# A series of nanobody variants against an IrrE N-terminal-like domain

The target is an IrrE N-terminal-like domain-containing protein from Bifidobacterium.

Target sequence: MIDIESLAWTWARVVTLPMEVGIQGAFDRDTSTIFLADDLSDVQRSCVLAHEISHAKHRDHGCYGHGSPMERRADMDAARLLINPFEYAAAEVVCDNAIWLARELNVMPYIVHAYREWLYEHPEKANNLCRFDYF

Starting nanobody: QVQLVESGGALVQPGGSLRLSCAASGFTVRDYNMRWYRQAPGKEREWVAYITAKSGITSYEDSVKGRFTISRDDARNTVYLQMNSLKPEDTAVYYCAKLEITGSSLQPSSWGQGTQVTVSS

Predicted starting complex, target first:
């Protein structure tokens, strides 16, 4: 399994430091650097890092706030990076509660929500996931 | 009122040294990511060095690494750029910037007027 830390370094430098309250991470296009808060849990760090990799890959810049197309894309990209579709399909058969799925898949709940939103927008991928119920 | 005033730019010989200063007012420099940029004639403004809020982690653009040192004096609310072993390609207007996170992007929010550095034989 690819290490999210190692993947991030292919796109940007990663710097961990104290950040303002309510800020978990940010991407700096000028220096190609991902900044991460130093008080994140391992799960939070992985999710924030996966989110910021999307910004780094697309070289995003400018003012983009919560709910913007770039932020929605970043959350969906993070979900696709962090969630194995076979594991998701197996877990969802057991329980479809998003909080439970997040714990089972070792991600934050917003990643589960972003993954579901991506599946809703890509029904052909949802059909591919159904093949795993074949077992 | 946020203000950044750069000083210390001069004409120097190749191999010489300069120390640039960025005096800040209207905010506490320790609480923000601070950065030096430079702009050579006909070129885009490029980052040179940064120092992170509080922890003071420093980083440098590859062409200046080992020659330039960014530092911060919290008591004087001032950021410095010590430039050693200067080369003609270091000729530029040097700008100090205060950075802020806007949305999910870390980017300059305030700039100084700039100070000219010229390295010529």
């Amino acid at each position: 399994m690819i290490d999210i830390e190692s993947l991030a370094w292919t796109w940007a430098r990663v710097v961990t430091l104290p950040m303002e309250v309510g800020i978990q991470g940010a991407f700096d296009r000028d220096t190609s650097t991902i900044f991460l808060a130093d008080d994140l849990s391992d799960v939070q760090r992985s999710c924030v890092l996966a989110h910021e990799i999307s910004h780094a890959k697309h070289r995003d810049h400018g003012c983009y706030g919560h709910g913007s197309p770039m932020e929605r894309r970043a959350d969906m990209d993070a979900a696709r990076l962090l969630i194995n579709p076979f594991e998701y399909a197996a877990a969802e058969v057991v329980c479809d509660n998003a909080i439970w799925l997040a714990r089972e898949l070792n991600v934050m709940p917003y990643i589960v929500h972003a993954y579901r939103e991506w599946l809703y927008e890509h029904p052909e991928k949802a059909n591919n996931l159904c093949r795993f119920d074949y077992f | 009122q946020v203000q950044l005033v750069e000083s210390g730019g001069a004409l120097v010989q190749p191999g010489g040294s300069l120390r640039l200063s960025c005096a800040a007012s209207g905010f506490t420099v320790r609480d923000y990511n601070m950065r030096w940029y430079r702009q050579a004639p006909g070129k885009e403004r490029e980052w040179v060095a940064y120092i992170t809020a509080k922890s003071g982690i420093t980083s440098y653009e590859d062409s200046v690494k080992g020659r330039f040192t960014i530092s911060r004096d919290d008591a004087r609310n001032t950021v410095y750029l010590q430039m050693n072993s200067l080369k003609p390609e270091d000729t530029a207007v040097y700008y100090c910037a205060k950075l802020e996170i806007t949305g999910s992007s870390l980017q300059p929010s305030s700039w100084g007027q700039g100070t000219q550095v010229t390295v010529s034989s």

Nothing here was measured: every structure and every effect on binding comes from a structure prediction model.

## Trial 1: p.Tyr50Ala + p.Leu106Ile

In the starting nanobody, the first baseline, Tyr50 of CDR2 rests against target Thr31 and Phe35. Leu106 of CDR3 contacts target Asp28 and Phe35 and forms a backbone hydrogen bond with Phe27.

Together, the changes are predicted to be harmless but bring no gain, so neither is kept. Ala50 makes no lasting contact, while Ile106 lies against target Ala26, Asp28 and Phe35 without the backbone bond. New packing, including framework Trp47 against target Asp30, may offset the losses.

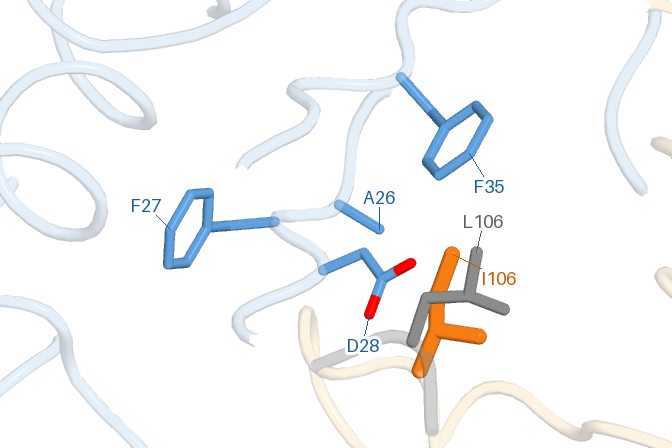
The p.Leu106Ile change, with the old side chain in gray, the new one in orange, and target Ala26, Phe27, Asp28 and Phe35 in blue. The close-ups each come from a single predicted structure, whose polar contacts are dashed; the discussion ignores those that don't recur across predictions.

## Trial 2: p.Gln107Asp

Gln107 in CDR3 leans on Gly62 in a target loop. With aspartate here, the nanobody is predicted to bind more tightly and becomes the baseline.

Asp107 hydrogen-bonds to the Gly62 backbone, which probably anchors CDR3 better. Elsewhere, binder Ile57 reaches target Leu17 and binder Ser104 bonds to target His51, while binder Ser105 leaves target Tyr64.

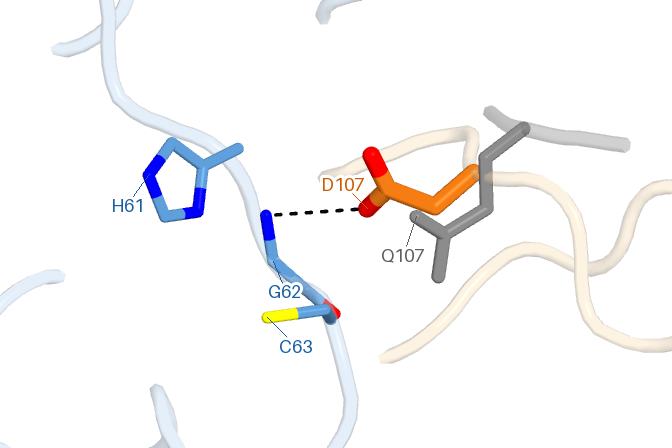
The p.Gln107Asp change beside target His61, Gly62 and Cys63.

## Trial 3: p.Leu106Gln

Binder Leu106, lying across target Asp28 and Phe35, is exchanged for a polar residue. Predicted binding is about the same, and the baseline stands.

Gln106 keeps the backbone bond to target Phe27 and hydrogen-bonds to Asp28, but loses Phe35. The polar gain may balance the hydrophobic loss.

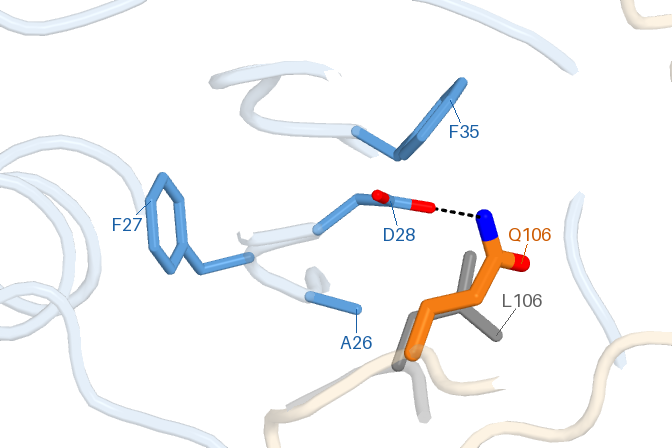
The p.Leu106Gln change among target Ala26, Phe27, Asp28 and Phe35.

## Trial 4: p.Asp107Leu

Binder Asp107 holds the backbone of target Gly62 by a hydrogen bond. Leucine is predicted to diminish binding, so aspartate stays.

Leu107 still touches Gly62, but its side chain cannot hydrogen-bond. Packing alone seems a poor substitute on this loop.

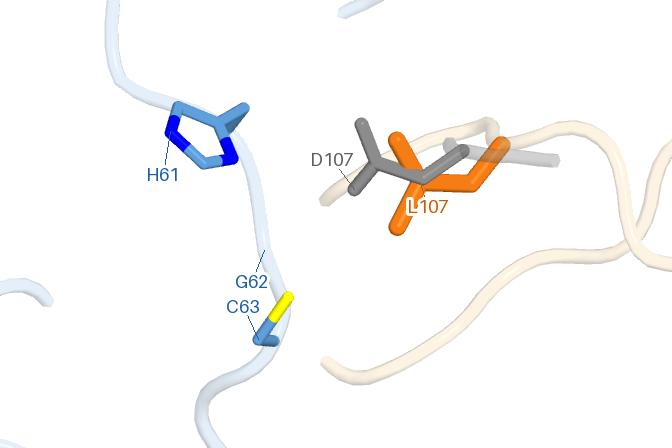
The p.Asp107Leu change next to target His61, Gly62 and Cys63.

## Trial 5: p.Ser59Ile

Ser59 in CDR2 only grazes target Arg13. The predicted effect of isoleucine is strongly negative, and the change is dropped.

The model can no longer place the nanobody with confidence. A branched side chain might crowd the interface edge, but serine's faint contact does not explain so large a loss.

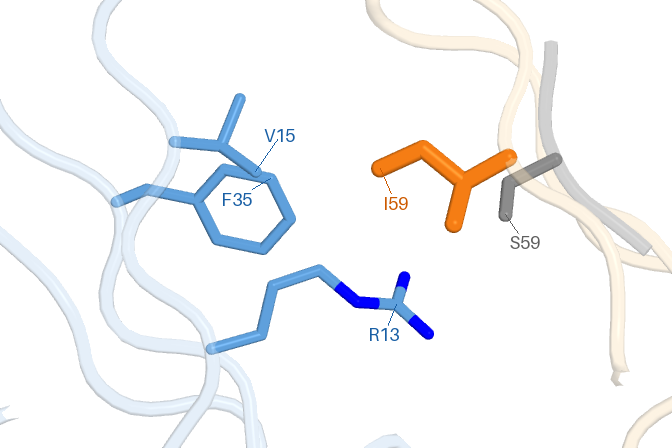
The p.Ser59Ile change with target Arg13, Val15 and Phe35.

## Trial 6: p.Glu100Ile

Glu100 in CDR3 has no stable partner on the target. Replacing it is predicted to make little difference, and the baseline is retained. Ile100 finds no partner either, which probably explains the tolerance.

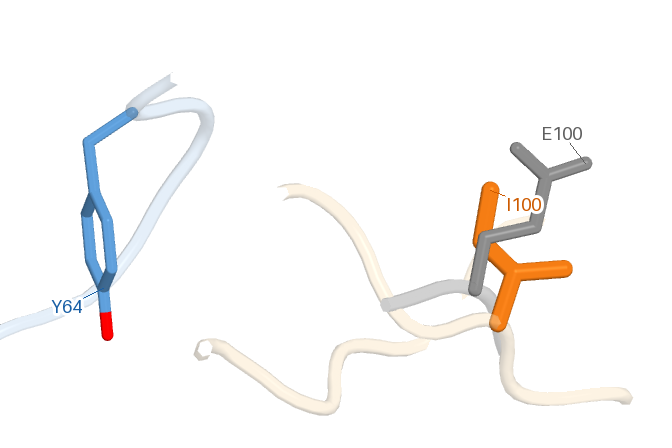
The p.Glu100Ile change with target Tyr64.

## Trial 7: p.Ser104Glu

Ser104 in CDR3 pairs its backbone with target Phe27 and hydrogen-bonds to His51, His55 and Glu71. The glutamate variant is predicted to bind more weakly and is set aside.

Glu104 keeps the bonds to Phe27 and the histidines, and packs against target His51, Glu52 and Tyr64. However, it loses the Glu71 bond and brings negative charge close to Glu52 and Glu71. Repulsion likely outweighs the extra packing.

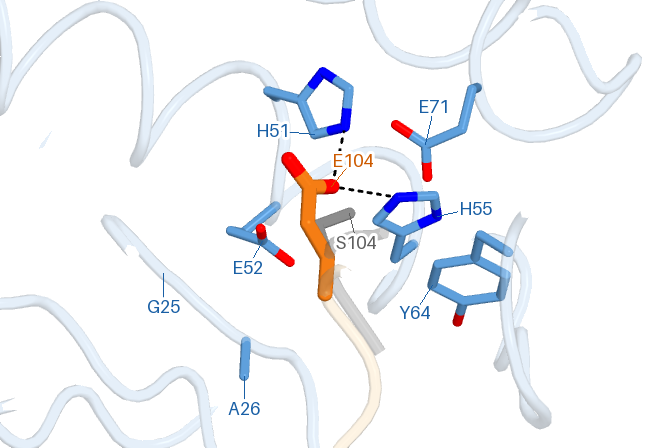
The p.Ser104Glu change amid target His51, Glu52, His55, Tyr64 and Glu71.

## Trial 8: p.Ile101Gly + p.Leu106Phe

Both positions are in CDR3: Ile101 covers target Ile23 and Ala26, and Leu106 covers target Asp28 and Phe35. By the model, this variant is far less likely to bind, and it is discarded.

No reliable binding arrangement emerges. Glycine removes a hydrophobic side chain and phenylalanine may be too bulky, but the trial cannot separate their effects.

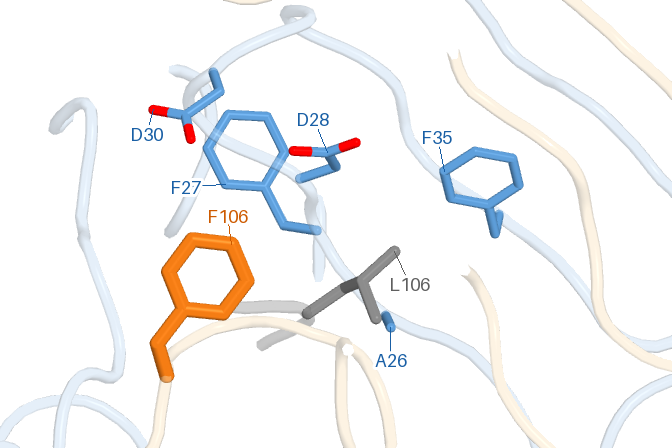
The p.Leu106Phe change, overlaid on the baseline's pose, with target Ala26, Phe27, Asp28, Asp30 and Phe35.

## Trial 9: p.Gly103Tyr

Gly103 in CDR3 makes only glancing contact with target Gly25 and Glu71. The predicted effect of tyrosine is neutral, so glycine remains.

Tyr103 merely brushes target His55, Gly62, Gly67 and Glu71. There appears to be room for the ring, but no snug pocket.

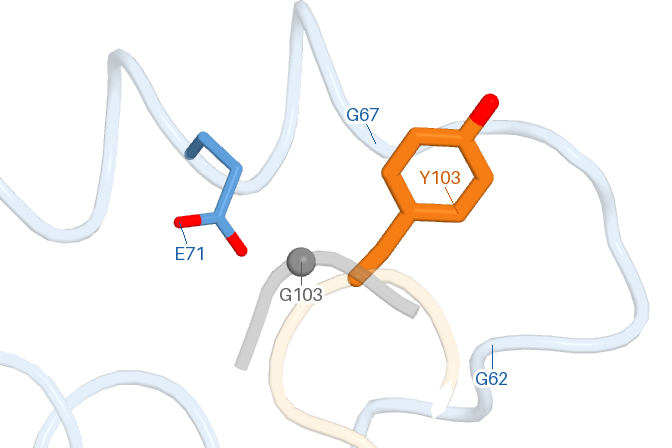
The p.Gly103Tyr change near target Gly62, Gly67 and Glu71.

## Trial 10: p.Leu106Tyr

An aromatic residue replaces binder Leu106, which sits on target Asp28 and Phe35. This is predicted to be harmful, and leucine stays.

Tyr106 preserves those contacts and the Phe27 backbone bond, and also reaches target Met19 and Ala26. The contacts do not account for the loss, though fitting a large ring may strain the loop.

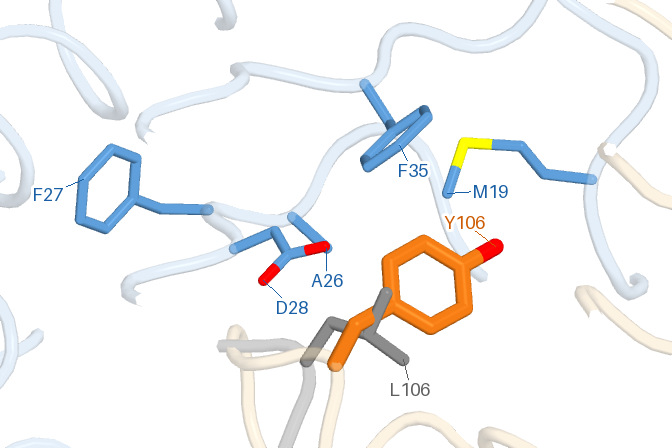
The p.Leu106Tyr change among target Met19, Ala26, Phe27, Asp28 and Phe35.

## Trial 11: p.Arg35Ser

Arg35 in CDR1 forms a salt bridge with target Asp28. Serine is predicted to diminish binding sharply and is not adopted.

The nanobody's position on the target becomes uncertain. Short, uncharged serine cannot form the salt bridge, which is probably a main anchor.

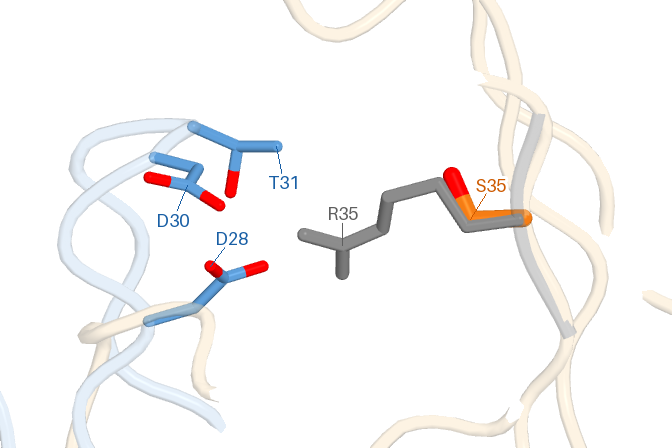
The p.Arg35Ser change, overlaid on the baseline's pose, with target Asp28, Asp30 and Thr31.

## Trial 12: p.Asn33Trp

Asn33 in CDR1 makes no consistent contact with the target. Tryptophan is predicted to boost binding greatly, giving a new baseline.

Trp33 settles against target Leu17, Met19 and Phe35, while binder Thr52 and Ile57 lose touch with Leu17. The broad indole ring likely buries a hydrophobic patch that asparagine cannot cover.

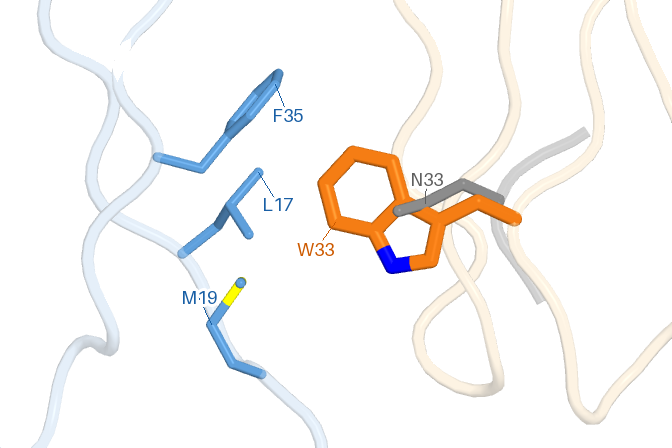
The p.Asn33Trp change with target Leu17, Met19 and Phe35.

## Trial 13: p.Asp31Ser

Asp31 in CDR1 lies just within reach of target Glu20. The serine variant is about as likely to bind, by the model, and is not carried forward.

Ser31 has no persistent contact, suggesting a peripheral position. Binder Ser105 gains a hydrogen bond to the target Gly62 backbone, without evident benefit.

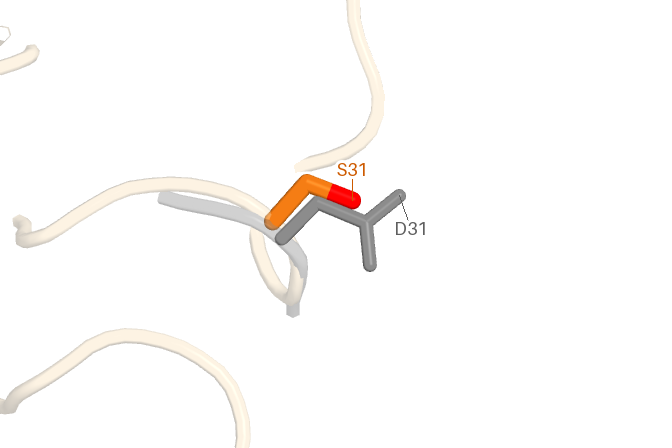
The p.Asp31Ser change, with no target residue near enough to draw.

## Trial 14: p.Asp107Asn

Binder Asp107 touches target Gly62 and hydrogen-bonds to its backbone. Its uncharged counterpart is predicted to be harmless but no better, so the baseline holds.

Asn107 makes the same contacts. Considered alongside glutamine and leucine, this suggests that a short, hydrogen-bonding side chain matters more here than charge.

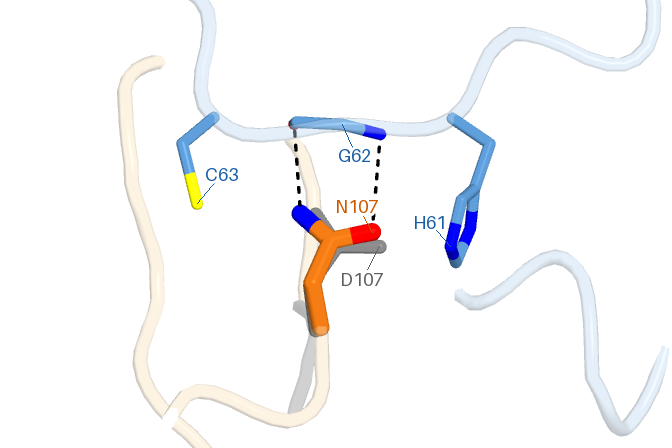
The p.Asp107Asn change beside target His61, Gly62 and Cys63.

## Trial 15: p.Ser105Leu + p.Pro108Val

In CDR3, Ser105 skims target Ala26, Phe27, His61 and Gly62, and Pro108 scarcely meets target Asp30. The predicted effect is positive, and both changes enter the baseline.

Leu105 nestles among target Phe27, His55, Asp60, His61 and Met70, whereas Val108 only grazes Cys63. Binder Ser55 now touches target Pro18, and the binder Ser104 backbone bonds to target Glu71, although binder Asp107 nears the like charge of target Asp30. Filling the space around position 105 plausibly drives the gain, but neither change is tested alone.

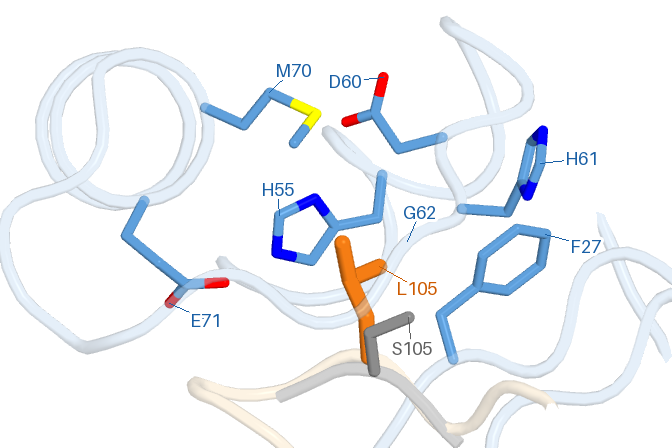
The p.Ser105Leu change amid target Phe27, His55, Asp60, His61 and Met70.

## Trial 16: p.Glu100Thr

Binder Glu100 now lightly touches target Cys63. Threonine leaves predicted binding essentially unchanged and is not kept. Like isoleucine earlier, it makes no stable contact, so this side chain seems to contribute little.

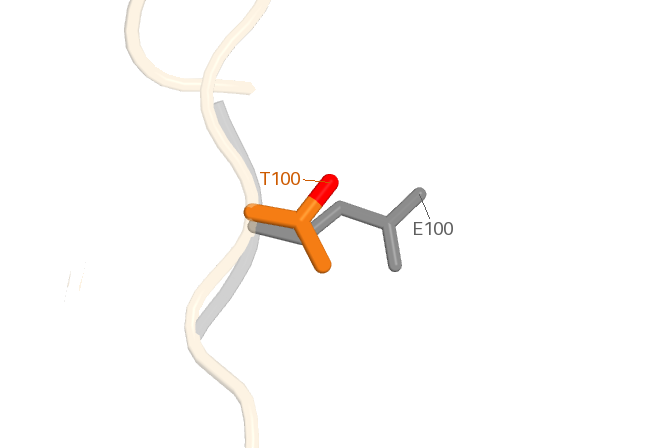
The p.Glu100Thr change, with no target residue within drawing range.

## Trial 17: p.Thr102Gly

Thr102 in CDR3 rests on target Cys63 and Tyr64. Removing its side chain is predicted to be helpful, and the variant becomes the baseline.

Gly102 has only faint contact with target Cys63, Tyr64 and Glu71, while binder Glu100 now packs against Cys63. The contacts alone do not explain the gain; glycine's flexibility may let CDR3 fit more comfortably.

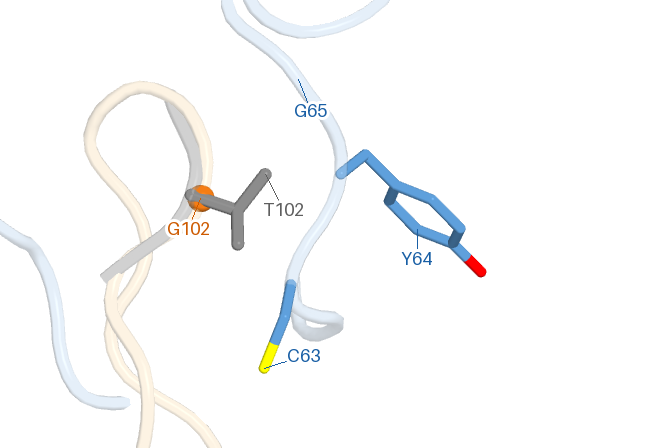
The p.Thr102Gly change beside target Cys63, Tyr64 and Gly65.

## The best design: p.Asn33Trp + p.Thr102Gly + p.Ser105Leu + p.Gln107Asp + p.Pro108Val

This design is predicted to bind far more tightly than the starting nanobody, and its interface is modelled with confidence.

Final sequence: QVQLVESGGALVQPGGSLRLSCAASGFTVRDYWMRWYRQAPGKEREWVAYITAKSGITSYEDSVKGRFTISRDDARNTVYLQMNSLKPEDTAVYYCAKLEIGGSLLDVSSWGQGTQVTVSS

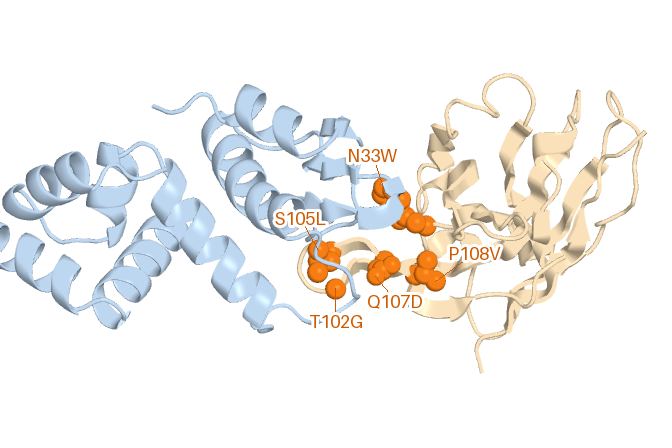
The whole final complex, with the target in pale blue, the nanobody in pale orange, and side chains that differ from the start as orange spheres.

## What the target wants from a binder

The predictions favor hydrophobic cover in specific places: Trp33 over target Leu17, Met19 and Phe35, and probably Leu105, introduced with Val108, against target Phe27, His55 and Met70. Binder Ile101 covers target Ile23 and Ala26, though its contribution is not isolated. Binder position 106 suits a medium-sized side chain such as leucine or glutamine.

Among polar contacts, they favor a positive Arg35 opposite target Asp28, a small, neutral Ser104 among target His51, Glu52, His55 and Glu71, and aspartate or asparagine at 107 for the target Gly62 backbone. Glycine is preferred to threonine at binder position 102, within a CDR3 whose backbone bonds to target Phe27 and Tyr64.

In the binder, the predictions argue against losing Arg35, placing glutamate at 104, isoleucine at 59 or tyrosine at 106, and combining Gly101 with Phe106. The changes tried at 31, 100 and 103, which hardly engage the target, offer no predicted benefit.